Plantacyanin is a small blue copper protein of plants, and the target here is a sequence from the grasses (Poaceae) that may represent one domain of it. The binder's site is made up of surface loops.

Target sequence: MAGGISRVWPVGDSAGWTFGVFRWPNYKPFEAGDVLLFHYKPGMHNVVQVGLQQYEMCELSGKATVWSSGDDHVILNRGMSYFISCMPGDCQRGMKIAVTAR

Starting design, a helical minibinder of 93 residues: MSVAEIFLEYIKKYPKYIAKYYAKYYTLEEIDELIEYFKNAKGISEDNRRIMLKFLKFMKEEREKEGDGDVIDDEAVRRSFLKNLKKIAEGLQ

Modelled complex:
Amino acid sequence: MAGGISRVWPVGDSAGWTFGVFRWPNYKPFEAGDVLLFHYKPGMHNVVQVGLQQYEMCELSGKATVWSSGDDHVILNRGMSYFISCMPGDCQRGMKIAVTAR
Amino acid sequence: MSVAEIFLEYIKKYPKYIAKYYAKYYTLEEIDELIEYFKNAKGISEDNRRIMLKFLKFMKEEREKEGDGDVIDDEAVRRSFLKNLKKIAEGLQ
């Protein structure tokens, strides 16, 4: 198993956490322990970790982890993780990502 | 918790910011209709009614600055905003 320092991934690259970033995770070699950095203007958006169903439907149910600082550092667990912005319209406009970490 | 519950908390904390963003999607007439809707809403607490009316007043002020008639035609945003305002008006039930 290759040893290494956890990588920090700026979501959306230079564009940041914004509309239409859903393809940003494609083909990236995420690993458990890596950090997603969500950069955005506080009060405009948020980051909500959700399940697959909520991700697909742009809804919340049950308890959800919410970050709202505008500079959120989220550590990836192994497997699939789903993140949306739940401000009205954001998720529907593609402000969501599905990430697979090895 | 629900999107409407989170959105109300954002309105409480950042009322002018949120108002400025969503004001771009509605005409002055539509904002006036929303104000009247919340004045007459029967499911909402008086505290939340006051919060929402203040927010909608900010939204009207922001719309006035941007001029009447040039709204952003984005149905996903417009529909989601109205859906969540309806939930707030109905008491988040």
């Amino acid at each position: 198993m290759a040893g290494g320092i956890s990588r920090v991934w700026p979501v959306g690259d230079s564009a940041g956490w914004t509309f239409g970033v859903f393809r940003w995770p494609n083909y990236k070699p995420f690993e458990a322990g890596d950090v997603l950095l969500f950069h955005y203007k506080p009060g405009m958006h948020n980051v909500v970790q959700v399940g697959l169903q909520q991700y697909e439907m742009c809804e919340l149910s049950g308890k959800a982890t919410v970050w709202s600082s505008g500079d959120d550092h989220v550590i990836l667990n192994r497997g699939m993780s789903y993140f949306i912005s739940c401000m009205p319209g954001d998720c529907q406009r593609g402000m969501k990502i599905a990430v697979t970490a090895r | 918790m629900s999107v409407a519950e989170i959105f109300l908390e954002y309105i409480k904390k950042y009322p002018k910011y949120i108002a400025k963003y969503y004001a771009k999607y509605y005409t002055l007439e539509e904002i006036d209709e929303l104000i009247e809707y919340f004045k007459n809403a029967k499911g909402i607490s008086e505290d939340n009614r006051r919060i929402m009316l203040k927010f909608l007043k900010f939204m009207k002020e922001e719309r006035e600055k941007e001029g009447d008639g040039d709204v952003i035609d984005d149905e996903a945003v417009r529909r989601s905003f109205l859906k969540n305002l309806k939930k707030i008006a109905e008491g988040l039930q």

On the target, C86, M87 and P88 form a hydrophobic patch, followed by the more polar G89, D90, Q92 and R93. The loop from K41 to N46 completes the site, along with L60, G62, V66 and S68. All structures described here, and all effects of substitutions on binding, are computed rather than measured.

The first candidate carries F7→M in binder helix 1, where the phenylalanine rests against target M87 and P88. Predicted binding strength for this variant seems far lower than for the starting design. No reliable bound arrangement emerges, so the contacts of the methionine are unknown. A flexible chain may cover this patch less well than a flat ring does, and F7 stays.

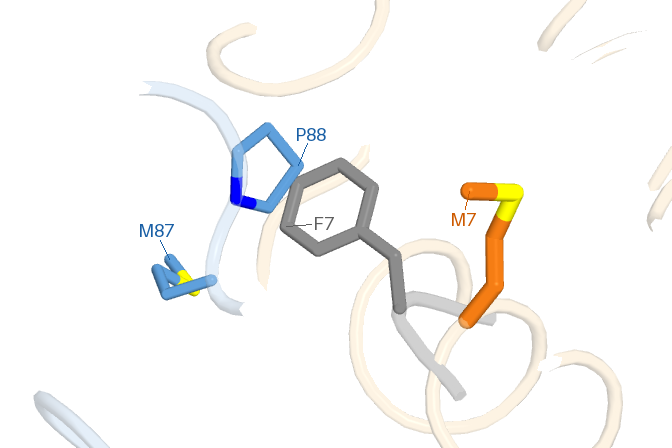
Binder F7→M beside target M87 and P88, with the old side chain in gray, the new one in orange and target residues in blue. The close-ups each come from a single predicted structure, whose polar contacts are dashed; the text counts only contacts that most of the models share.

The next candidate changes binder Y10, which lies against target G43, N46 and M87 and hydrogen-bonds to the backbone of H45. Consider Y10→M, which tends to improve predicted binding. The methionine keeps the contacts with G43 and M87 but gives up the hydrogen bond. Elsewhere, binder I6 now reaches target V66, binder Y14 reaches target P42, and binder I18 reaches target M87. A slimmer nonpolar side chain may let its neighbours settle closer. This becomes the best design so far.

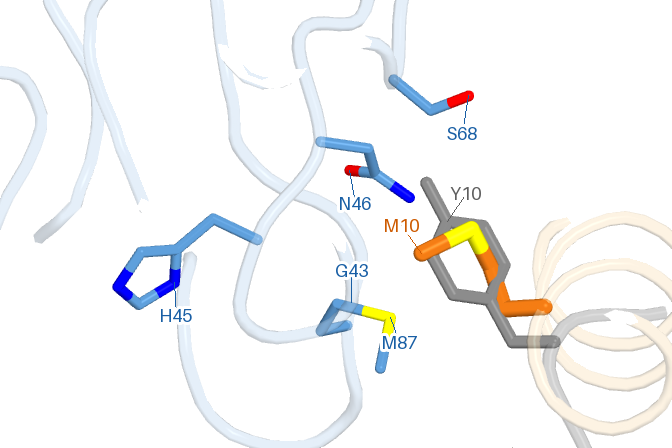
Binder Y10→M with target G43, H45, N46, S68 and M87.

In helix 2, I18→V shortens a binder side chain that contacts target M87. The predicted affinity conferred by I18→V trails that of the best design so far. Valine still touches M87, and binder M10 gains target S68, but binder Y17 loses its packing against target K41. The extra carbon of isoleucine probably gives a snugger fit, and I18 is retained.

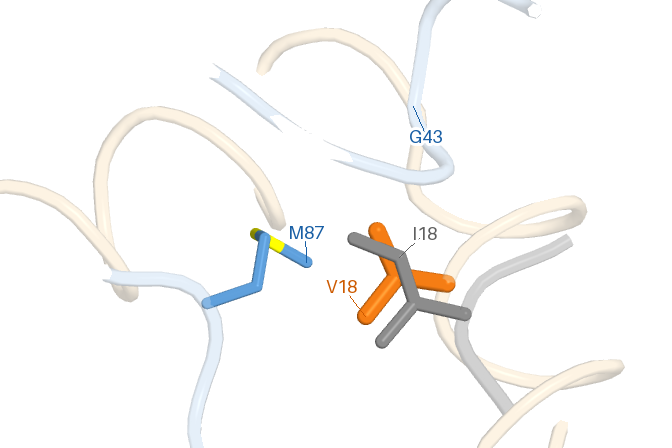
Binder I18→V with target G43 and M87.

M10→Q puts an amide where the binder's methionine meets target G43 and M87. After this substitution, the binder is predicted to bind more loosely than the best design so far. Glutamine hydrogen-bonds to target N46 and still touches M87, but leaves G43. Both tyrosine and glutamine form a hydrogen bond here and both fare worse than methionine, suggesting that nonpolar fit matters more. M10 stays.

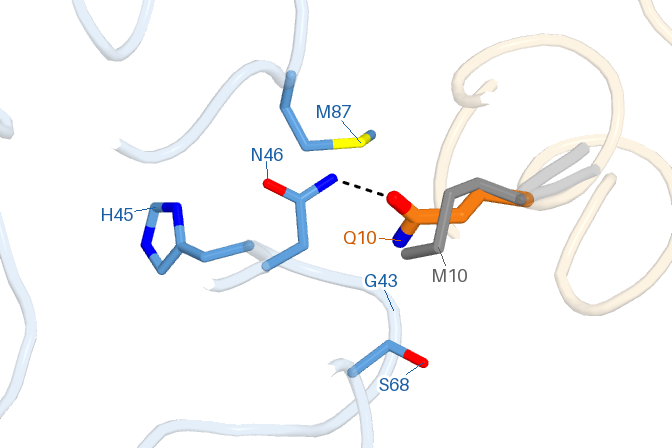
Binder M10→Q with target G43, H45, N46, S68 and M87.

Y17→Q replaces a ring in binder helix 2 that lies across target K41, G43 and M44. Computed binding strength for the Y17→Q variant seems higher than for the best design so far. Glutamine holds on to G43 and M44 and adds a hydrogen bond to the backbone of target P42. Its narrow, polar tip may suit the exposed backbone of this loop better than a bulky ring. Q17 is carried forward with M10.

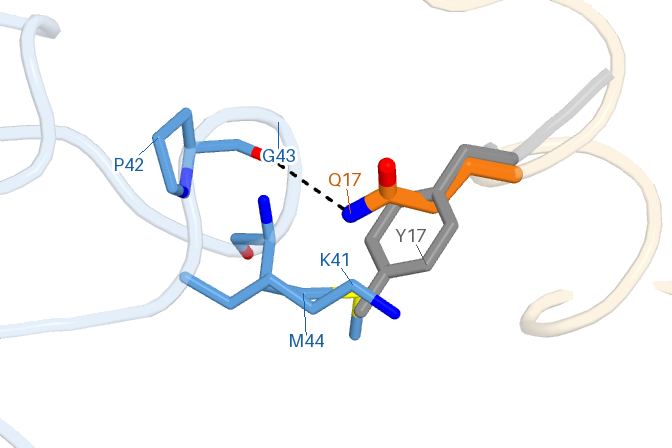
Binder Y17→Q with target K41, P42, G43 and M44.

Near the start of helix 1, binder V3 sits against target L60 and C86. Consider V3→Q, which tends to leave predicted binding about where it is. Glutamine keeps both contacts and hydrogen-bonds to the C86 backbone, while binder M10 gains target S68. However, the backbone hydrogen bond between binder M1 and target G62 disappears. The gains and the loss may cancel, and the substitution is not adopted.

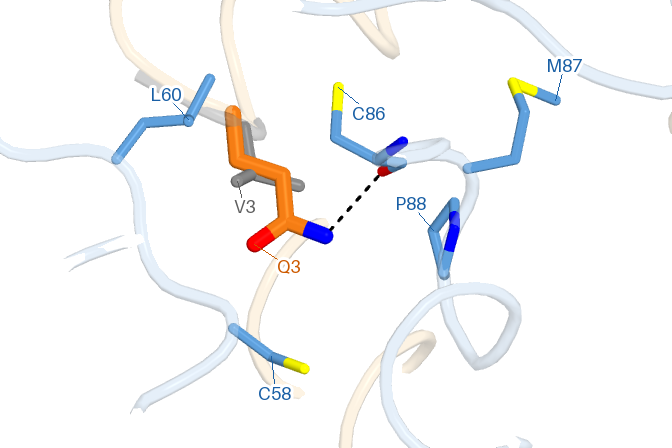
Binder V3→Q with target C58, L60, C86, M87 and P88.

A combined candidate carries F7→W, Q17→F, Y21→F and F81→Y. Beforehand, binder F7 covers target M87 and P88, and Q17 bonds to the target P42 backbone. Binder Y21 touches target M44 and hydrogen-bonds to R93, while binder F81 only grazes target P88. The predicted affinity conferred by this set falls far below that of the best design so far. The complex cannot be modelled with confidence, and the set is dropped. Lost hydrogen bonds at positions 17 and 21 or crowding at position 7 could contribute, but their effects cannot be separated.

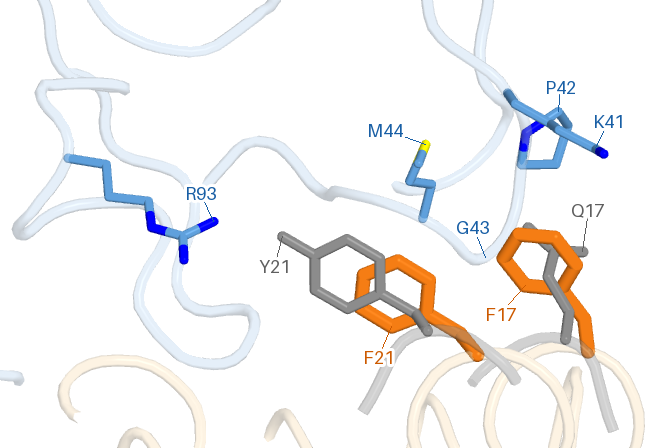
Binder Q17→F and Y21→F with target K41, P42, G43, M44 and R93.

Another candidate joins F7→Y, at the hydrophobic patch, with D74→L, S80→E and N84→D. Binder D74 lies at the edge of contact with target R93. In binder helix 5, S80 and N84 both touch target P88, and S80 hydrogen-bonds to the target G89 backbone. After these substitutions, the binder is expected to bind far more loosely than the best design so far. No dependable placement is found, and none of them is kept. Carboxylates beside a nonpolar proline could be costly to bury, although the other changes may matter as much.

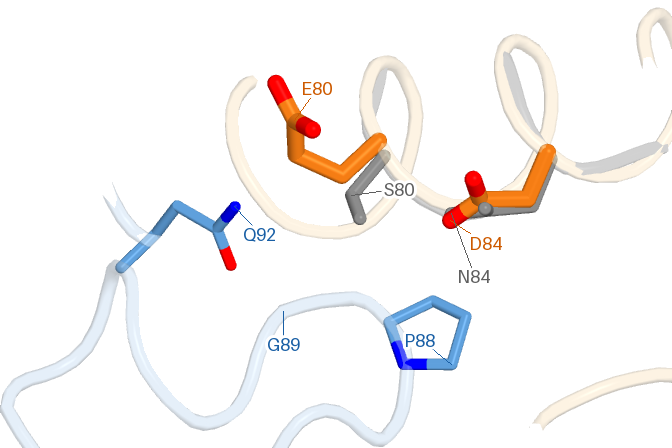
Binder S80→E and N84→D, laid onto the earlier design's pose, with target P88, G89 and Q92.

F7→K, Y21→A, M59→F and A76→G come next. They replace the binder ring on target M87 and P88 and the ring on target M44 and R93. Binder M59 has no consistent target contact, and A76 only brushes target G89 and Q92. Modelled binding strength for this variant seems far lower than for the best design so far. Its position on the target is uncertain, and it is discarded. A charge facing the hydrophobic patch and lost packing at position 21 are plausible causes, as is a disturbed binder fold.

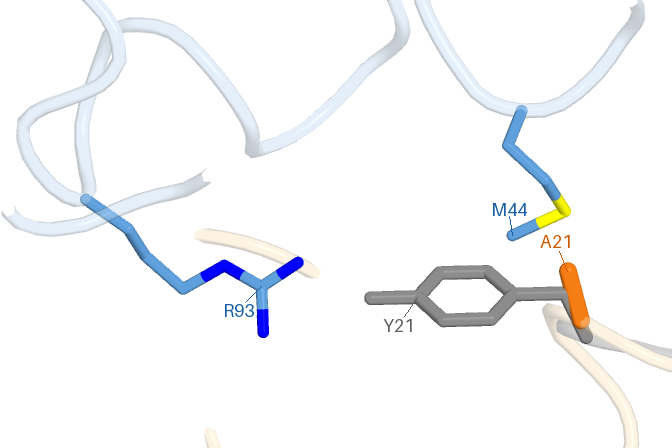
Binder Y21→A, laid onto the earlier design's pose, with target M44 and R93.

Binder I11 belongs to helix 1 but makes no lasting contact with the target. Consider I11→L, which tends to leave computed binding alone. Leucine makes no lasting contact either, so this exchange of similar side chains probably has little bearing on the interface. I11 remains.

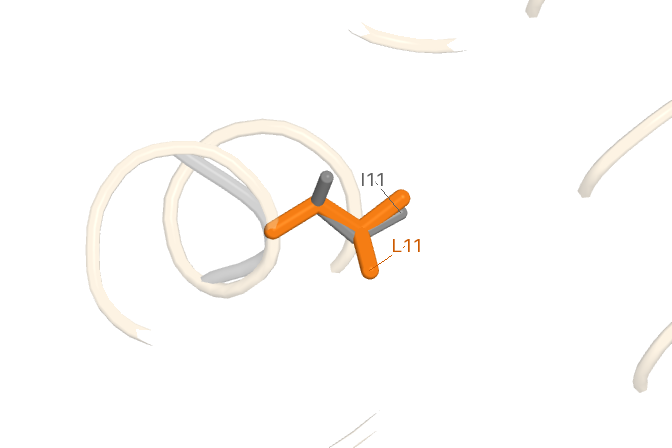
Binder I11→L, with no target residue near enough to be drawn.

The following candidate combines S2→G, Q17→I, Y22→P and N84→Q. Binder S2 skims target L60, and Q17 bonds to the target P42 backbone. Binder Y22 and N84 both lean on target P88, with Y22 also hydrogen-bonding to its backbone. The expected affinity conferred by these substitutions trails that of the best design so far by a wide margin. There is no trustworthy model of the contacts, and the set is rejected. Proline removes the tyrosine's ring and hydroxyl and could distort helix 2, while isoleucine has no side-chain hydrogen bond to offer, but neither is tested alone.

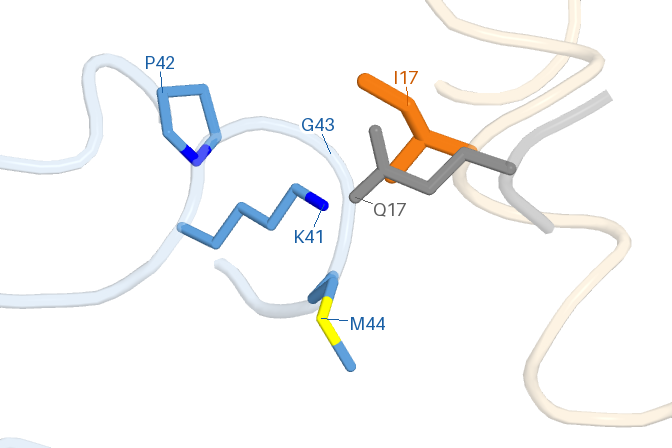
Binder Q17→I with target K41, P42, G43 and M44.

Y14→M, Q17→F, V77→W and S80→T alter two regions together. Binder Y14 and Q17 line the target stretch from P42 to M44, binder V77 rests on target R93, and binder S80 meets target P88 and G89. After these changes, the binder is predicted to hold far more loosely than the best design so far. No clear binding mode emerges, and the changes are set aside. Large rings at positions 17 and 77 might crowd the target loops, though this is conjecture.

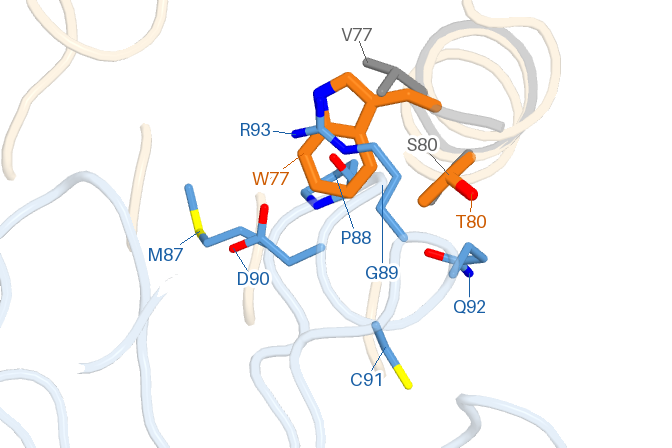
Binder V77→W and S80→T, laid onto the earlier design's pose, with target M87 through R93.

A76→M lengthens a side chain in binder helix 5 that scarcely reaches target G89 and Q92. Predicted binding strength for this variant seems level with the best design so far. Methionine now lies along target Q92 and R93. Contact with these flexible polar side chains may be worth little, and the substitution is not taken up.

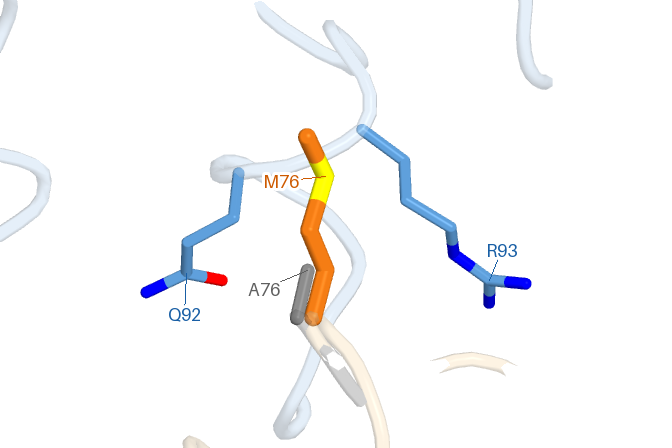
Binder A76→M with target Q92 and R93.

The next set acts on binder V3 (against target L60 and C86), F7 (against target M87 and P88), Q17 (bonded to target P42) and N84 (against target P88). Consider V3→R, F7→M, Q17→T and N84→T, which together tend to worsen predicted binding relative to the best design so far. Arginine hydrogen-bonds to the backbones of target C58 and C86, and methionine keeps the phenylalanine's partners. Binder M10 and F81 also gain target S68 and P88, respectively. However, binder T17 lacks the bond to target P42, T84 hardly reaches target P88, and S80 loses its bond to target G89. These losses, with that of the ring, may outweigh the gains, and the set is not kept.

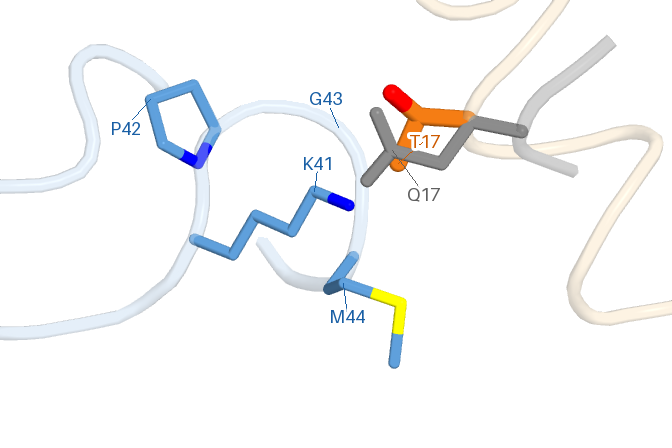
Binder Q17→T with target K41, P42, G43 and M44.

S2→A, I18→Y, Y22→E and N84→I form another candidate. Binder S2 has marginal contact with target L60, I18 sits on target M87, and Y22 and N84 both contact target P88. The computed affinity conferred by this combination lies far behind that of the best design so far. The binder cannot be placed reliably, and the candidate is dropped. Extra bulk beside target M87 and a charge beside P88 could each spoil the fit, but no single cause is established.

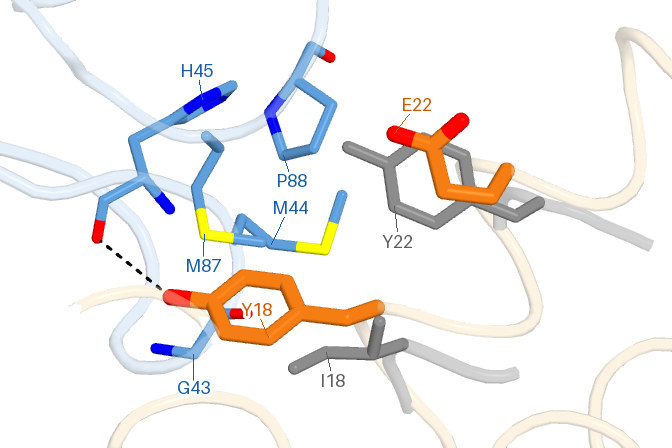
Binder I18→Y and Y22→E with target G43, M44, H45, M87 and P88.

A further candidate carries V3→Q, Y21→K, A76→T and N84→Q. Binder V3 contacts target L60 and C86, and Y21 touches target M44 and hydrogen-bonds to R93. Binder A76 grazes target G89 and Q92, and N84 touches target P88. After these substitutions, the binder is predicted to bind more tightly than the best design so far.

The lysine stays against target M44, hydrogen-bonds to its backbone and forms a salt bridge with target D90. Binder Q3 adds a bond to the target C86 backbone, T76 rests on target Q92, and Q84 keeps target P88. The bonds from binder M1 to target G62 and from binder S80 to target G89 are lost. Since V3→Q alone is neutral, the new charge pair is an attractive explanation, but no candidate isolates it. All four substitutions are carried forward.

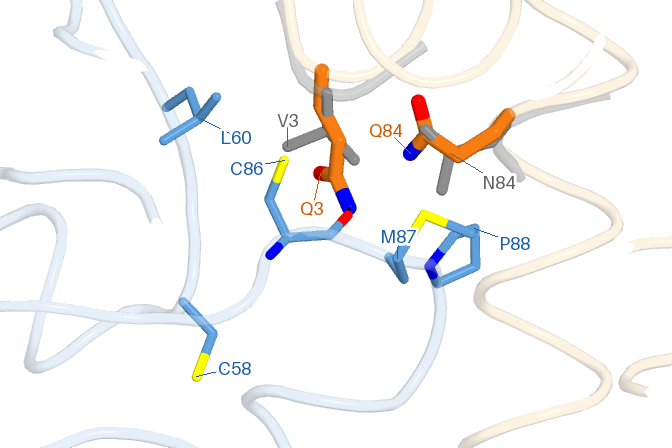
Binder V3→Q and N84→Q with target C58, L60, C86, M87 and P88.

M1→Y changes the binder's first residue, which now only brushes target L60 and G62. Modelled binding strength for this variant seems level with the best design so far. Tyrosine makes equally faint contact with target L60, G62 and K63, probably too little to matter, and M1 stays.

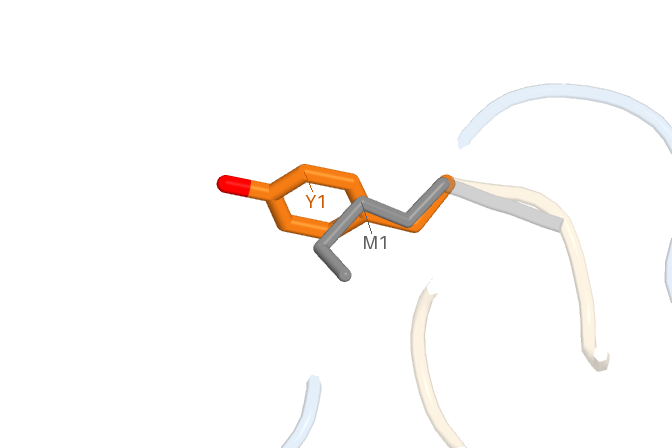
Binder M1→Y, with no target residue near enough to be drawn.

The best design overall carries V3→Q, Y10→M, Y17→Q, Y21→K, A76→T and N84→Q. It is predicted to bind far better than the starting design, and its interface is modelled with confidence.

Final design: MSQAEIFLEMIKKYPKQIAKKYAKYYTLEEIDELIEYFKNAKGISEDNRRIMLKFLKFMKEEREKEGDGDVIDDETVRRSFLKQLKKIAEGLQ

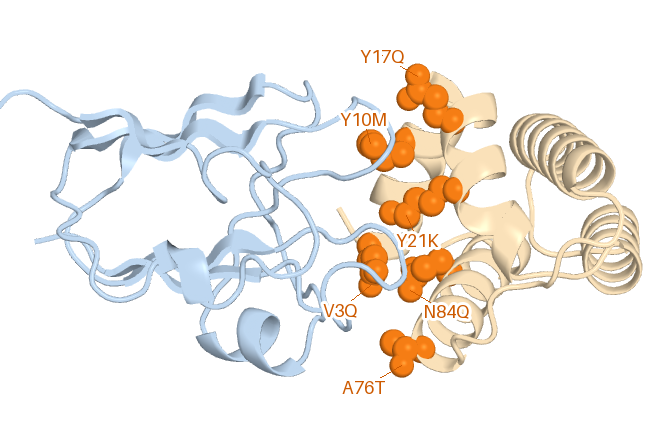
The whole final complex, with the target in pale blue, the binder in pale orange and side chains that differ from the start as orange spheres.

The predictions favor a binder that surrounds target C86, M87 and P88 with nonpolar and aromatic side chains, supplied here by binder I6, F7, M10, I18 and Y22. Single substitutions support phenylalanine over methionine at position 7, methionine over tyrosine or glutamine at position 10, and isoleucine over valine at position 18. Binder S80 and Q84 add uncharged contacts with target P88, and binder Y14 covers target P42 and G43.

Around this core, the predictions favor polar side chains matched to the target's loops. Glutamine is preferred to tyrosine at binder position 17, although its bond to target P42 gives way to contact with target K41 in the final model. Binder K21 pairs with target D90 as part of a favorable combination, while binder Y25, D74 and V77 engage target R93 through a hydrogen bond, a salt bridge and packing, respectively.

The single changes tried at binder positions 1, 3, 11 and 76 make little predicted difference, so an added contact or hydrogen bond is not enough in itself. The clearest thing to avoid is replacing binder F7, since every candidate that does so is predicted to bind worse. On the weaker evidence of combined substitutions, the predictions also disfavor removing binder Y22, placing acidic side chains against target P88, and introducing large rings at binder positions 18 and 77.